The target is the probable chemoreceptor glutamine deamidase CheD, from bacteria.

Target sequence: MKSTSSRKTGTSSSSATPRKNRIDETPRHFLLPGTIFVHPEEHLVTTVLGSCVAVCLWDRATGIGGINHYMLPLWNGEGLPTPRYGNIAIDLLIRRMTEFGCQPKGLVAKVFGGANLLPGTGMYAIGDRNTRLARRVLDGLDIPIVSEETGGSNGRRIIFNTASGVVYLRKDTTKD

Starting minibinder sequence: MTDEDLERIIKKASEIFEKAKEAGLDPEKVAEALSEILAYAFPAKPESDGGDPNFNPDNPGSFSEV

Modelled complex:
């Protein structure tokens, strides 16, 4: 559809009213491992989690959400401090959200992933380590975790609505 | 990638972890490396860069709201 709104091509009368975020027009984003996403406008953000953890932060006052997807727990000072590490990813996510006017004390969190995909790793299980890091960092910042689906041996797909704060979860349950 | 392919890769990665440990490599470093590799191999690629185009929040299908 062409409309006089600035969205496509110019001069259609059907878009004189402001458009609501419709499902077919809500922007979608696929979040890759080691990256973060924050945007002032509503997005449906998809990510797939094995041993990685996603932290979804949401601020009701602004209606702004953000999400990361980190792969390893604590950056220990070796190499570049990128969002592939949990402590870096959570700090960066909060900083990006405050740049859009969110206040850290107004944030709530949802935490997903952290499966243990490699049998026999024992104390070296990365999924458990990633999960524990999220809990420790968020607790230390007084950011409440209001939903958590972590651990186990199966991957997860999540879709985060950044405006509503709702997460849609599907677990891969082919293993018993 | 199929679920069977992914399971085969995971089984091979577990075998590599055990052999690397037997060879005296640092098991923490080996587990980190294998987990990073799996993170890139494990996520299902989208049909496009724009997430899941078939997902509808009004009819979420097999997704649970959490």
């Amino acid at each position: 559809m062409k409309s006089t709104s600035s969205r496509k091509t110019g001069t259609s009368s059907s878009s004189a009213t402001p458009r609501k975020n419709r499902i077919d027009e809500t922007p979608r984003h696929f979040l890759l491992p080691g990256t973060i996403f924050v945007h002032p406008e509503e997005h449906l953000v998809t990510t797939v989690l094995g041993s990685c953890v996603a932290v979804c932060l949401w601020d009701r006052a602004t209606g702004i959400g953000g999400i990361n997807h980190y792969m390893l727990p604590l950056w220990n000072g070796e190499g570049l401090p990128t969002p592939r590490y949990g402590n870096i990813a959570i700090d960066l996510l909060i900083r990006r959200m405050t740049e859009f006017g969110c206040q850290p004390k107004g944030l709530v969190a949802k935490v997903f992933g952290g499966a243990n995909l490699l049998p026999g790793t024992g104390m070296y299980a990365i999924g458990d380590r990633n999960t524990r890091l999220a809990r420790r960092v968020l607790d230390g910042l007084d950011i409440p975790i209001v939903s958590e689906e972590t651990g186990g041996s199966n991957g997860r797909r999540i879709i985060f609505n950044t405006a509503s704060g709702v997460v849609y979860l599907r677990k891969d349950t082919t293993k018993d | 990638m199929t679920d069977e392919d992914l399971e085969r890769i995971i089984k091979k990665a577990s075998e590599i972890f055990e052999k690397a440990k037997e060879a005296g490599l640092d098991p923490e470093k080996v587990a980190e490396a294998l987990s990073e590799i799996l993170a890139y191999a494990f996520p299902a690629k989208p049909e496009s860069d724009g997430g899941d185009p078939n997902f509808n929040p009004d009819n979420p299908g097999s997704f649970s709201e959490v």

All structures and all effects on binding described here are computed predictions, not measurements.

The first mutant is Pro27Tyr + Leu34Asn + Phe55Ile. Its predicted binding is far weaker than that of the template, meaning the best design so far, here the starting binder. In the template, Pro27 of the second helix rests on target Tyr124, and Leu34 grazes target Leu118. Phe55, in the binder's long loop, lies against target Leu44, Ile159 and Tyr168 while its backbone hydrogen-bonds to Arg28. The mutant cannot be placed reliably on the target. A bulkier ring at 27, a polar amide at 34 or the missing aromatic face at 55 could each be responsible.

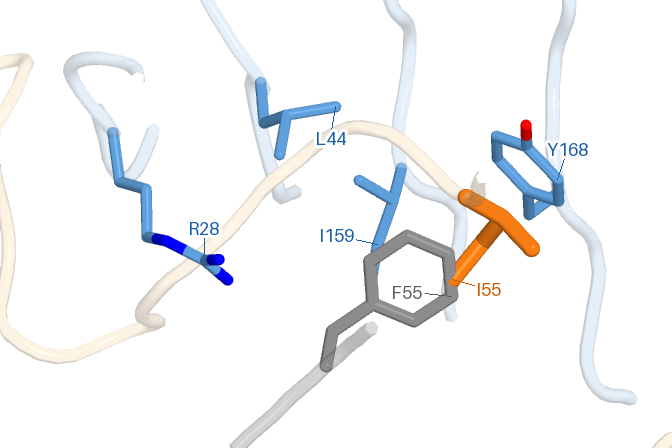
Phe55Ile overlaid on the template's pose near target Arg28, Leu44, Ile159 and Tyr168, with the old side chain gray, the new one orange and target residues blue. Dashes in these pictures mark polar contacts in a single prediction; the text counts only contacts that most of the models share.

With Glu65Val, the binder is expected to track the template closely. Glu65, in the binder's terminal strand, lies against target Val166 and Tyr168, and valine keeps only the Tyr168 contact. The glutamate forms no salt bridge with the target, which may be why its charge is dispensable. The template is unchanged.

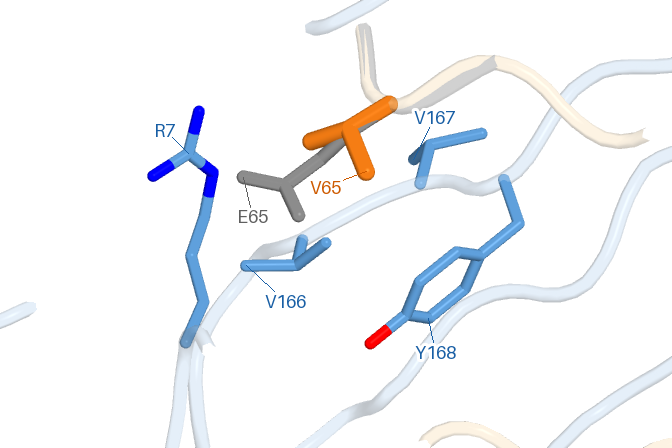
Glu65Val beside target Val166, Val167 and Tyr168.

Consider Glu36Leu + Phe63Met, which worsens predicted binding. Leu36, in the second helix, retains the glutamate's contacts with target Met71 and Leu72 but cannot form its salt bridge to Arg84. In the loop, Met63 reaches the same target residues as the phenylalanine (Arg157, Ile159, Tyr168, Leu169 and Arg170) and adds Ile158, while binder Ser62 loses touch with Arg170. A flexible chain may fill this site less well than a flat ring, but its effect cannot be separated from the change at 36. Neither substitution is kept.

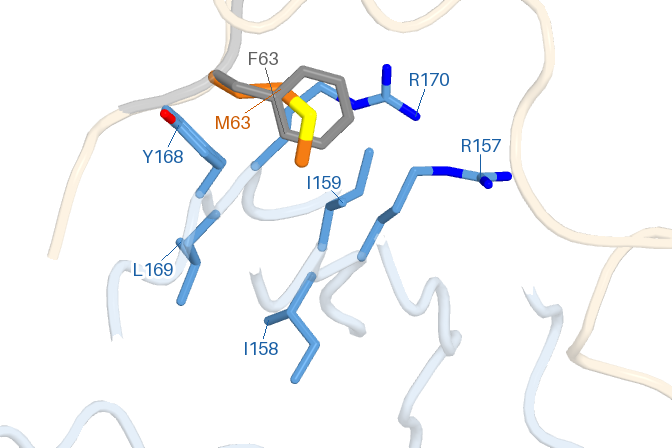
Phe63Met among target Arg157, Ile158, Ile159, Tyr168, Leu169 and Arg170.

Phe63Tyr is likely to make little difference to modelled binding. Tyrosine preserves the ring and all its target contacts, although binder Asp52 loses a backbone hydrogen bond to target Thr46. The site appears to accommodate a hydroxyl without rewarding it, and Phe63 stays.

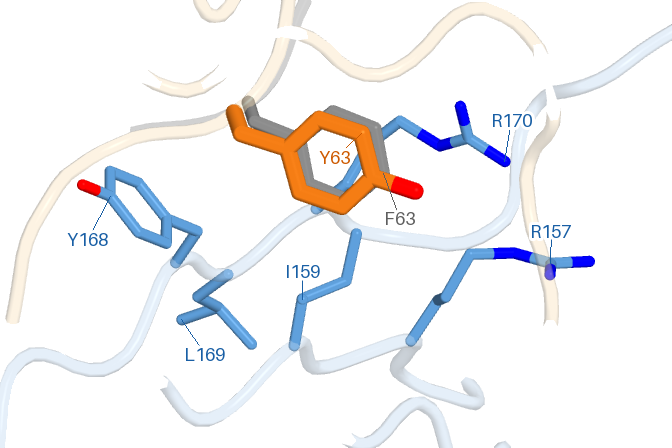
Phe63Tyr against target Arg157, Ile159, Tyr168, Leu169 and Arg170.

With Phe17Met + Tyr40Phe, the predicted complex seems far more loosely bound. In the template, Phe17 of the first helix touches target Thr121, and Tyr40 of the second covers target Pro33 and Met71. The mutant has no dependable pose and is discarded. Both changes look conservative, and the known contacts do not explain so large a loss.

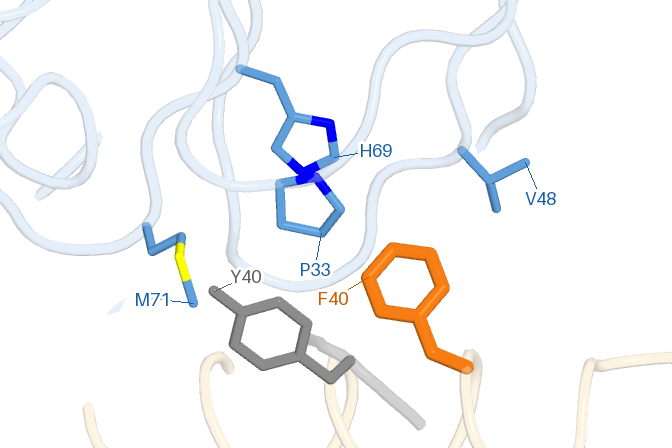
Tyr40Phe overlaid on the template's pose near target Pro33, Val48, His69 and Met71.

For Ala31Asn + Glu36Arg, the computed verdict is a severely impaired binder. Ala31 of the second helix ordinarily sits against target Ile126, where a larger, polar amide may fit poorly. Arginine at 36 would set a positive charge beside target Arg84, the glutamate's former partner. Crowding and repulsion are both plausible, but with no trustworthy pose neither can be confirmed. The template stands.

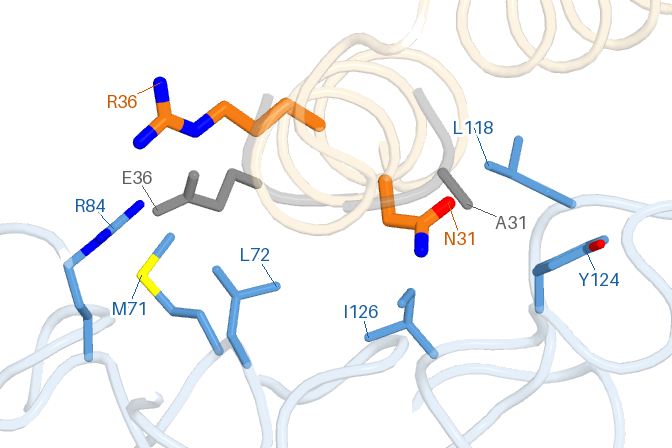
Ala31Asn + Glu36Arg overlaid on the template's pose near target Met71, Leu72, Arg84, Leu118, Tyr124 and Ile126.

A binder carrying Pro27Tyr + Asn56Tyr is expected to fall far short of the template. Pro27 again gives up its place against target Tyr124, while Asn56 is a loop residue that only brushes target Ile23. No convincing complex emerges, and the mutant is dropped. Pro27Tyr is a suspect because it also appears in the first mutant, although it has not been tested alone.

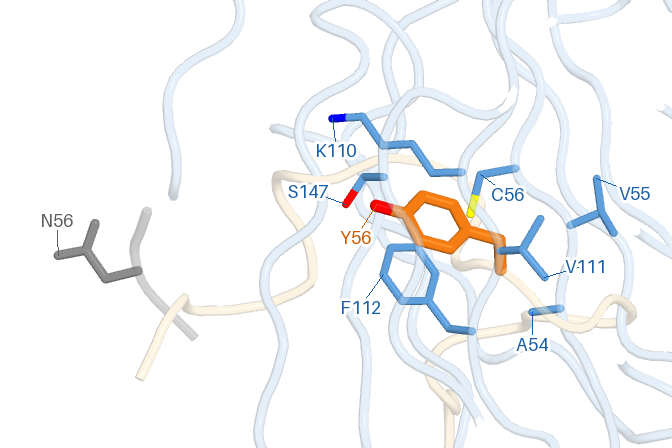
Asn56Tyr overlaid on the template's pose, with target Ala54, Val55, Cys56, Lys110, Val111, Phe112 and Ser147.

Phe42Tyr + Ser64Glu leaves predicted binding about where it was. Phe42, in the second helix, nestles among target Val48, Leu49, Gly50, Leu117 and Gly155. Tyrosine keeps these contacts and adds hydrogen bonds to target Asp172 and the backbone of Gly155. Strand residue 64 pairs with target Leu169 through its backbone, and glutamate does so just as serine did. New hydrogen bonds need not bring a gain, perhaps because the groups involved must first give up bonds to water. The pair is not adopted.

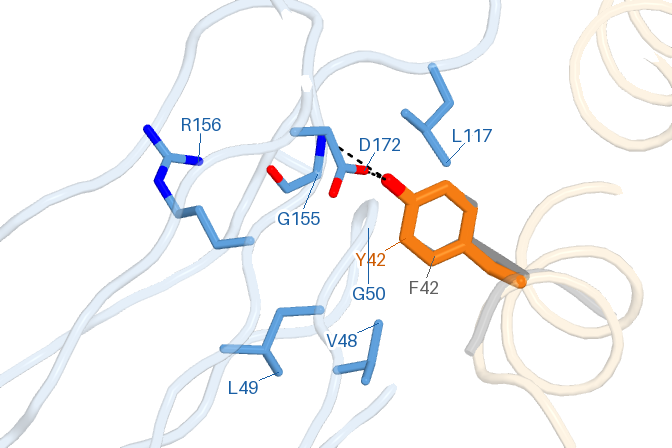
Phe42Tyr among target Val48, Leu49, Gly50, Leu117, Gly155, Arg156 and Asp172.

Ser35Arg is likely a major setback for modelled binding. Ser35 lies in the second helix, directly against target Ile126, and this substitution alone leaves the binder without a credible pose. The simplest inference is that the helix approaches the target too closely here to admit a long, charged side chain. Serine is retained.

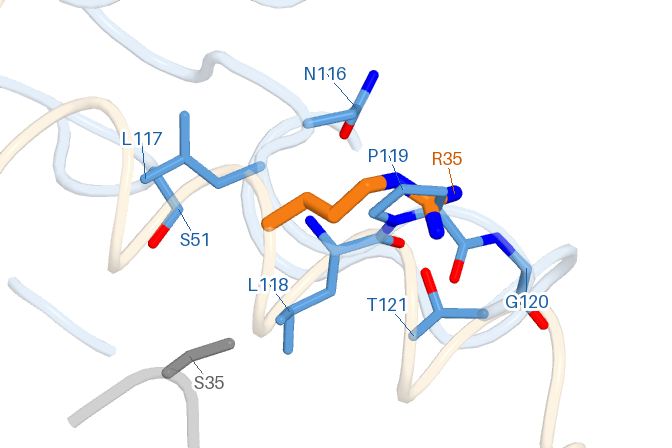
Ser35Arg overlaid on the template's pose near target Ser51 and the stretch from Asn116 to Thr121.

With Ser14Arg + Glu36Met + Pro46Ala, the predicted complex seems more tightly bound. Ser14, in the first helix, hardly reaches target Leu118 and Pro119, whereas arginine lies along both and hydrogen-bonds to the backbone of Leu117. Met36 keeps the contacts with target Met71 and Leu72 and replaces the salt bridge to Arg84 with simple packing, so that bridge is evidently not essential. Ala46, late in the second helix, touches target Phe30 as proline did and may suit a helix better. Nearby, binder Phe17 shifts from target Thr121 toward Pro119 and Tyr124. The arginine's reach is an attractive explanation, but the credit belongs to the set, which becomes the new template.

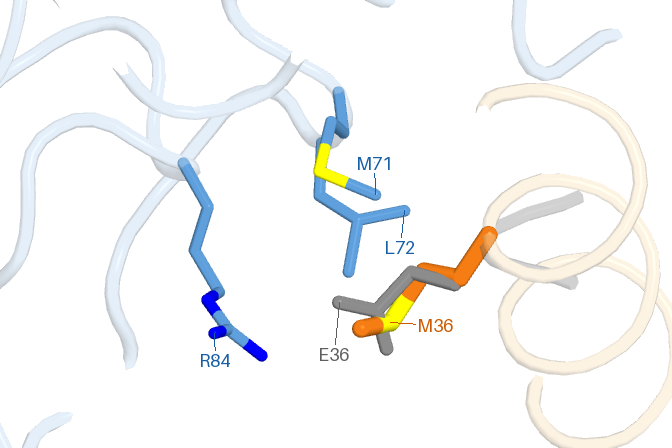
Glu36Met beside target Met71, Leu72 and Arg84.

The next mutant, Glu32Ser + Phe42Asn, is predicted to be a greatly impaired binder. In the template's second helix, Glu32 touches target Leu72 and forms a salt bridge with Arg129, while Phe42 lies against target Val48, Gly50 and Leu117. Serine removes the charge, and asparagine puts a small polar group in a largely nonpolar site. Either could explain why no reliable pose is found, and both are rejected.

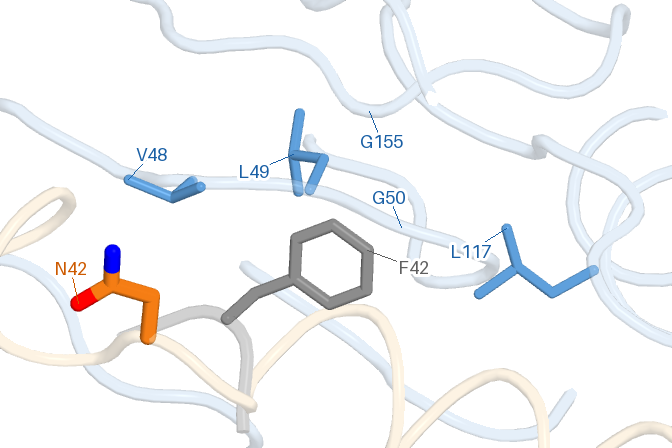
Phe42Asn overlaid on the template's pose near target Val48, Leu49, Gly50, Leu117 and Gly155.

With Phe17Tyr + Pro43Ser included, the binder is expected to outbind the template. Residue 17 leaves target Leu118, Pro119 and Tyr124 for Thr121. Ser43 keeps the proline's contact with target Pro33 but not with Phe30. Elsewhere, binder Leu38 gains target Leu118 and Ala46 gains Val48, while Ala31 loses Ile126 and Ala39 loses Met71. These exchanges do not clearly account for the gain, although removing a proline may let the second helix settle more comfortably. Both substitutions enter the template.

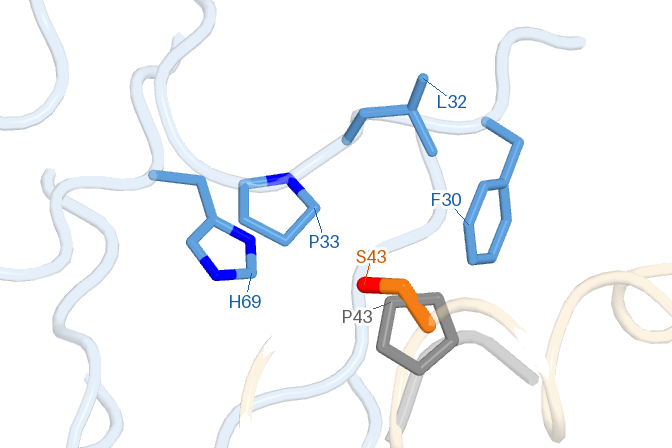
Pro43Ser near target Phe30, Leu32, Pro33 and His69.

Consider Glu7Asp + Glu28Lys, which has little effect on predicted binding. Glu7, in the first helix, only skims target Thr174, and the shorter aspartate makes no lasting contact. Glu28, in the second helix, touches target Tyr124 and pairs with Arg129, whereas lysine loses both interactions and brings a like charge close to that arginine. Such tolerance suggests an exposed salt bridge of modest value, possibly because binder Glu32 also serves Arg129. The template is kept.

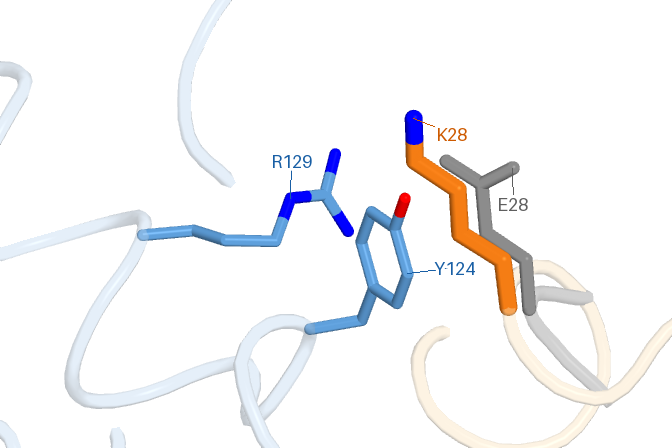
Glu28Lys near target Tyr124 and Arg129.

Glu18Ile + Ala31Ser + Val66Ile is likely neutral for modelled binding. In the first helix, residue 18 goes from a faint contact with target Pro119 to no steady one. Ser31, scarcely larger than alanine, adds a hydrogen bond to the backbone of target Tyr124. At the end of the strand, Ile66 preserves the backbone hydrogen bonds to target Lys110 and Val167 and the packing on Phe112 and Leu169, though not the packing on Val167. Similar side chains seem acceptable at 31 and 66, but nothing is carried forward.

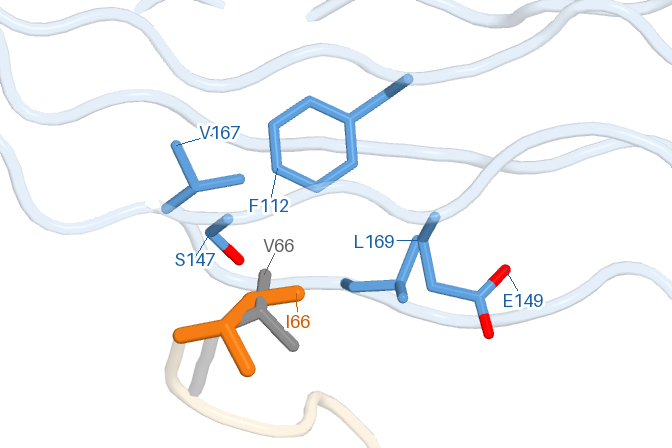
Val66Ile among target Phe112, Ser147, Glu149, Val167 and Leu169.

With Leu38Tyr + Phe55Met, the predicted complex seems more loosely bound. Leu38, in the second helix, touches target Leu117 and Leu118, while tyrosine keeps only Leu117. Met55 abandons target Ile159 and Tyr168 for Thr46 and Arg157, and its backbone bond to Arg28 disappears. Binder Asp52 also loses its links to target Arg28 and Arg157, and Phe42 loses Leu117. The ring at 55 may hold the loop in position, though the bulkier residue at 38 could share the blame. The mutant is set aside.

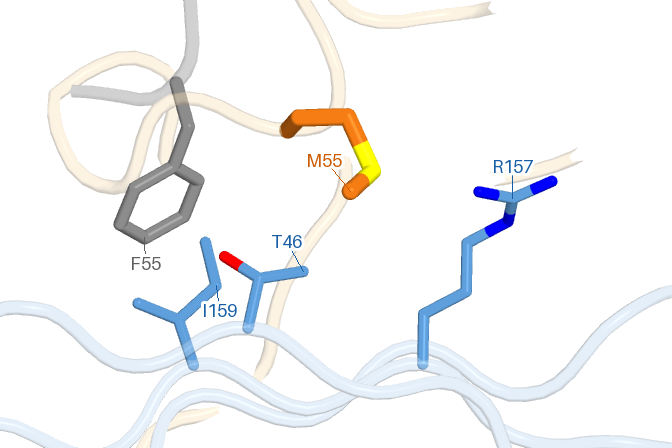
Phe55Met near target Thr46, Arg157 and Ile159, with the old binder overlaid on the new pose.

For Glu7His + Glu18Lys + Pro27Ile, the computed verdict is a roughly equivalent binder. His7 remains in marginal contact with target Thr174, Lys18 settles onto target Pro119, and Ile27 takes over the proline's contact with target Tyr124. Positions 7 and 18 again appear peripheral. Proline is evidently not required at 27, so any harm from tyrosine there may reflect its bulk. The template does not change.

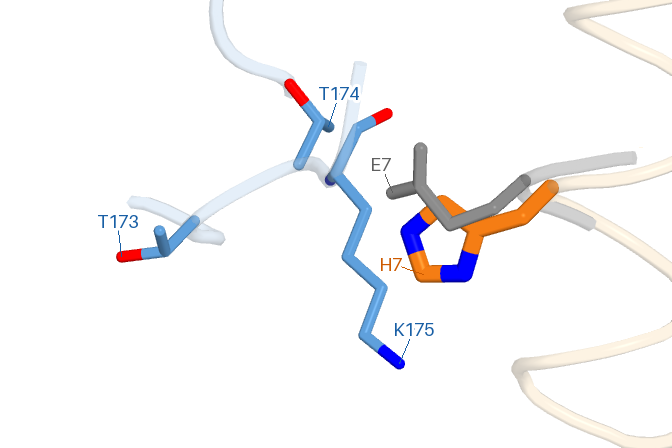
Glu7His near target Thr173, Thr174 and Lys175.

A binder with Gly51Asp + Pro57Tyr is expected to perform much like the template. Both positions are in the loop and begin with only slight target contact. Asp51 forms a salt bridge with target Arg28, while Tyr57 rests on target Ile23 and Leu44 and hydrogen-bonds to Glu42 and Asn161. However, binder Asp52 loses its backbone bond to Arg28 and its salt bridge to Arg157, and binder Glu32 loses its bridge to Arg129. Gains and losses may cancel, and neither substitution is retained.

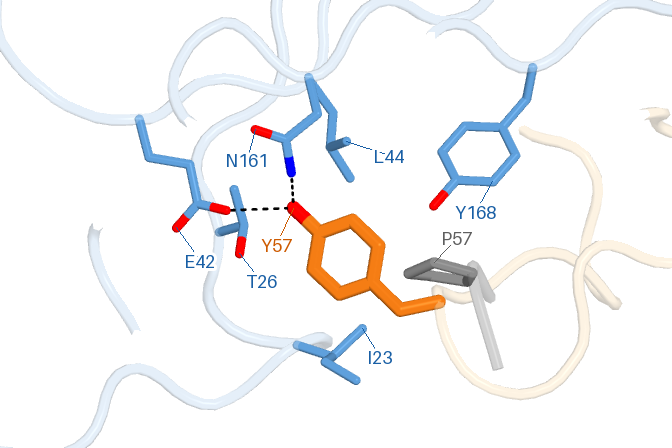
Pro57Tyr among target Ile23, Thr26, Glu42, Leu44, Asn161 and Tyr168.

Consider Gly51Phe, which improves predicted binding. Glycine, with no side chain, is only just in contact with target Arg157. Phenylalanine spreads across target Arg28, His29, Phe30 and Thr46, and binder Gly50 gains a backbone hydrogen bond to Arg157. Unlike the aspartate in the previous mutant, the ring covers a broad patch of strand surface while Asp52 keeps its partners, which probably explains the benefit. The substitution is kept.

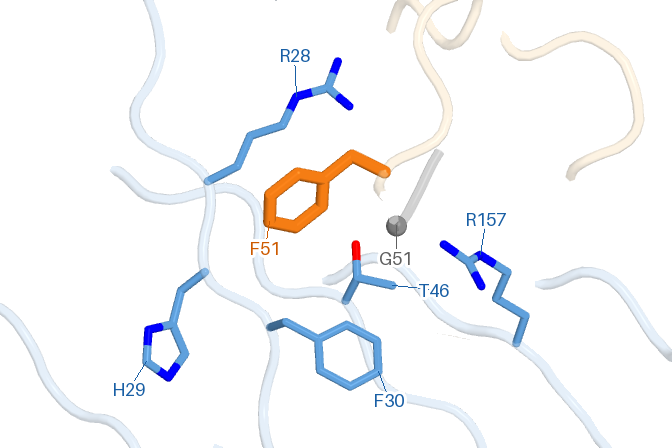
Gly51Phe with target Arg28, His29, Phe30, Thr46 and Arg157.

This mutant is the best design overall. It carries Ser14Arg + Phe17Tyr + Glu36Met + Pro43Ser + Pro46Ala + Gly51Phe and is predicted to bind far better than the starting design, with a confidently modelled interface.

Final sequence: MTDEDLERIIKKAREIYEKAKEAGLDPEKVAEALSMILAYAFSAKAESDGFDPNFNPDNPGSFSEV

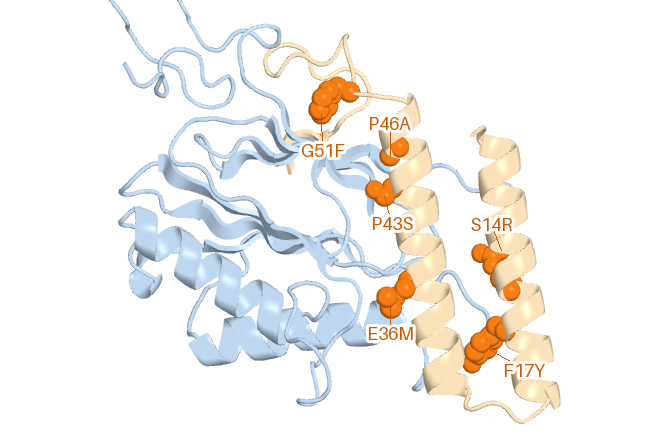
The final complex, with the target pale blue, the binder pale orange and side chains that differ from the start as orange spheres.

The predictions favor a binder that holds CheD with a helix, a loop and a short strand. The helix does well with nonpolar side chains at 36 and 38, facing target Met71, Leu72, Leu117 and Leu118, and with aromatic rings at 40 and 42, facing Pro33 and Val48. Small residues suit 31 and 35 near target Ile126, and Glu32 complements target Arg129. Arg14, Tyr17 and the replacement of the prolines at 43 and 46 are favored, though only as members of combinations.

In the loop, the predictions favor aromatic side chains: Phe51 over target Arg28 to Phe30, which is the only gain traced to a single substitution, and rings at 55 and 63 against target Ile159 and Tyr168. Asp52 supplies a negative charge for target Arg157 and Arg170. Strand residues 64 to 66 pair with the target through their backbone and tolerate some variation, with valine or isoleucine at 66 against target Phe112.

The clearest thing to avoid is arginine at 35. Evidence from combined substitutions also argues against tyrosine at 27, asparagine at 31 or 42, arginine at 36 and loss of the rings at 55 and 63. Changes at peripheral positions such as 7 and 18 offer little predicted benefit, and neither do new polar contacts that displace existing ones.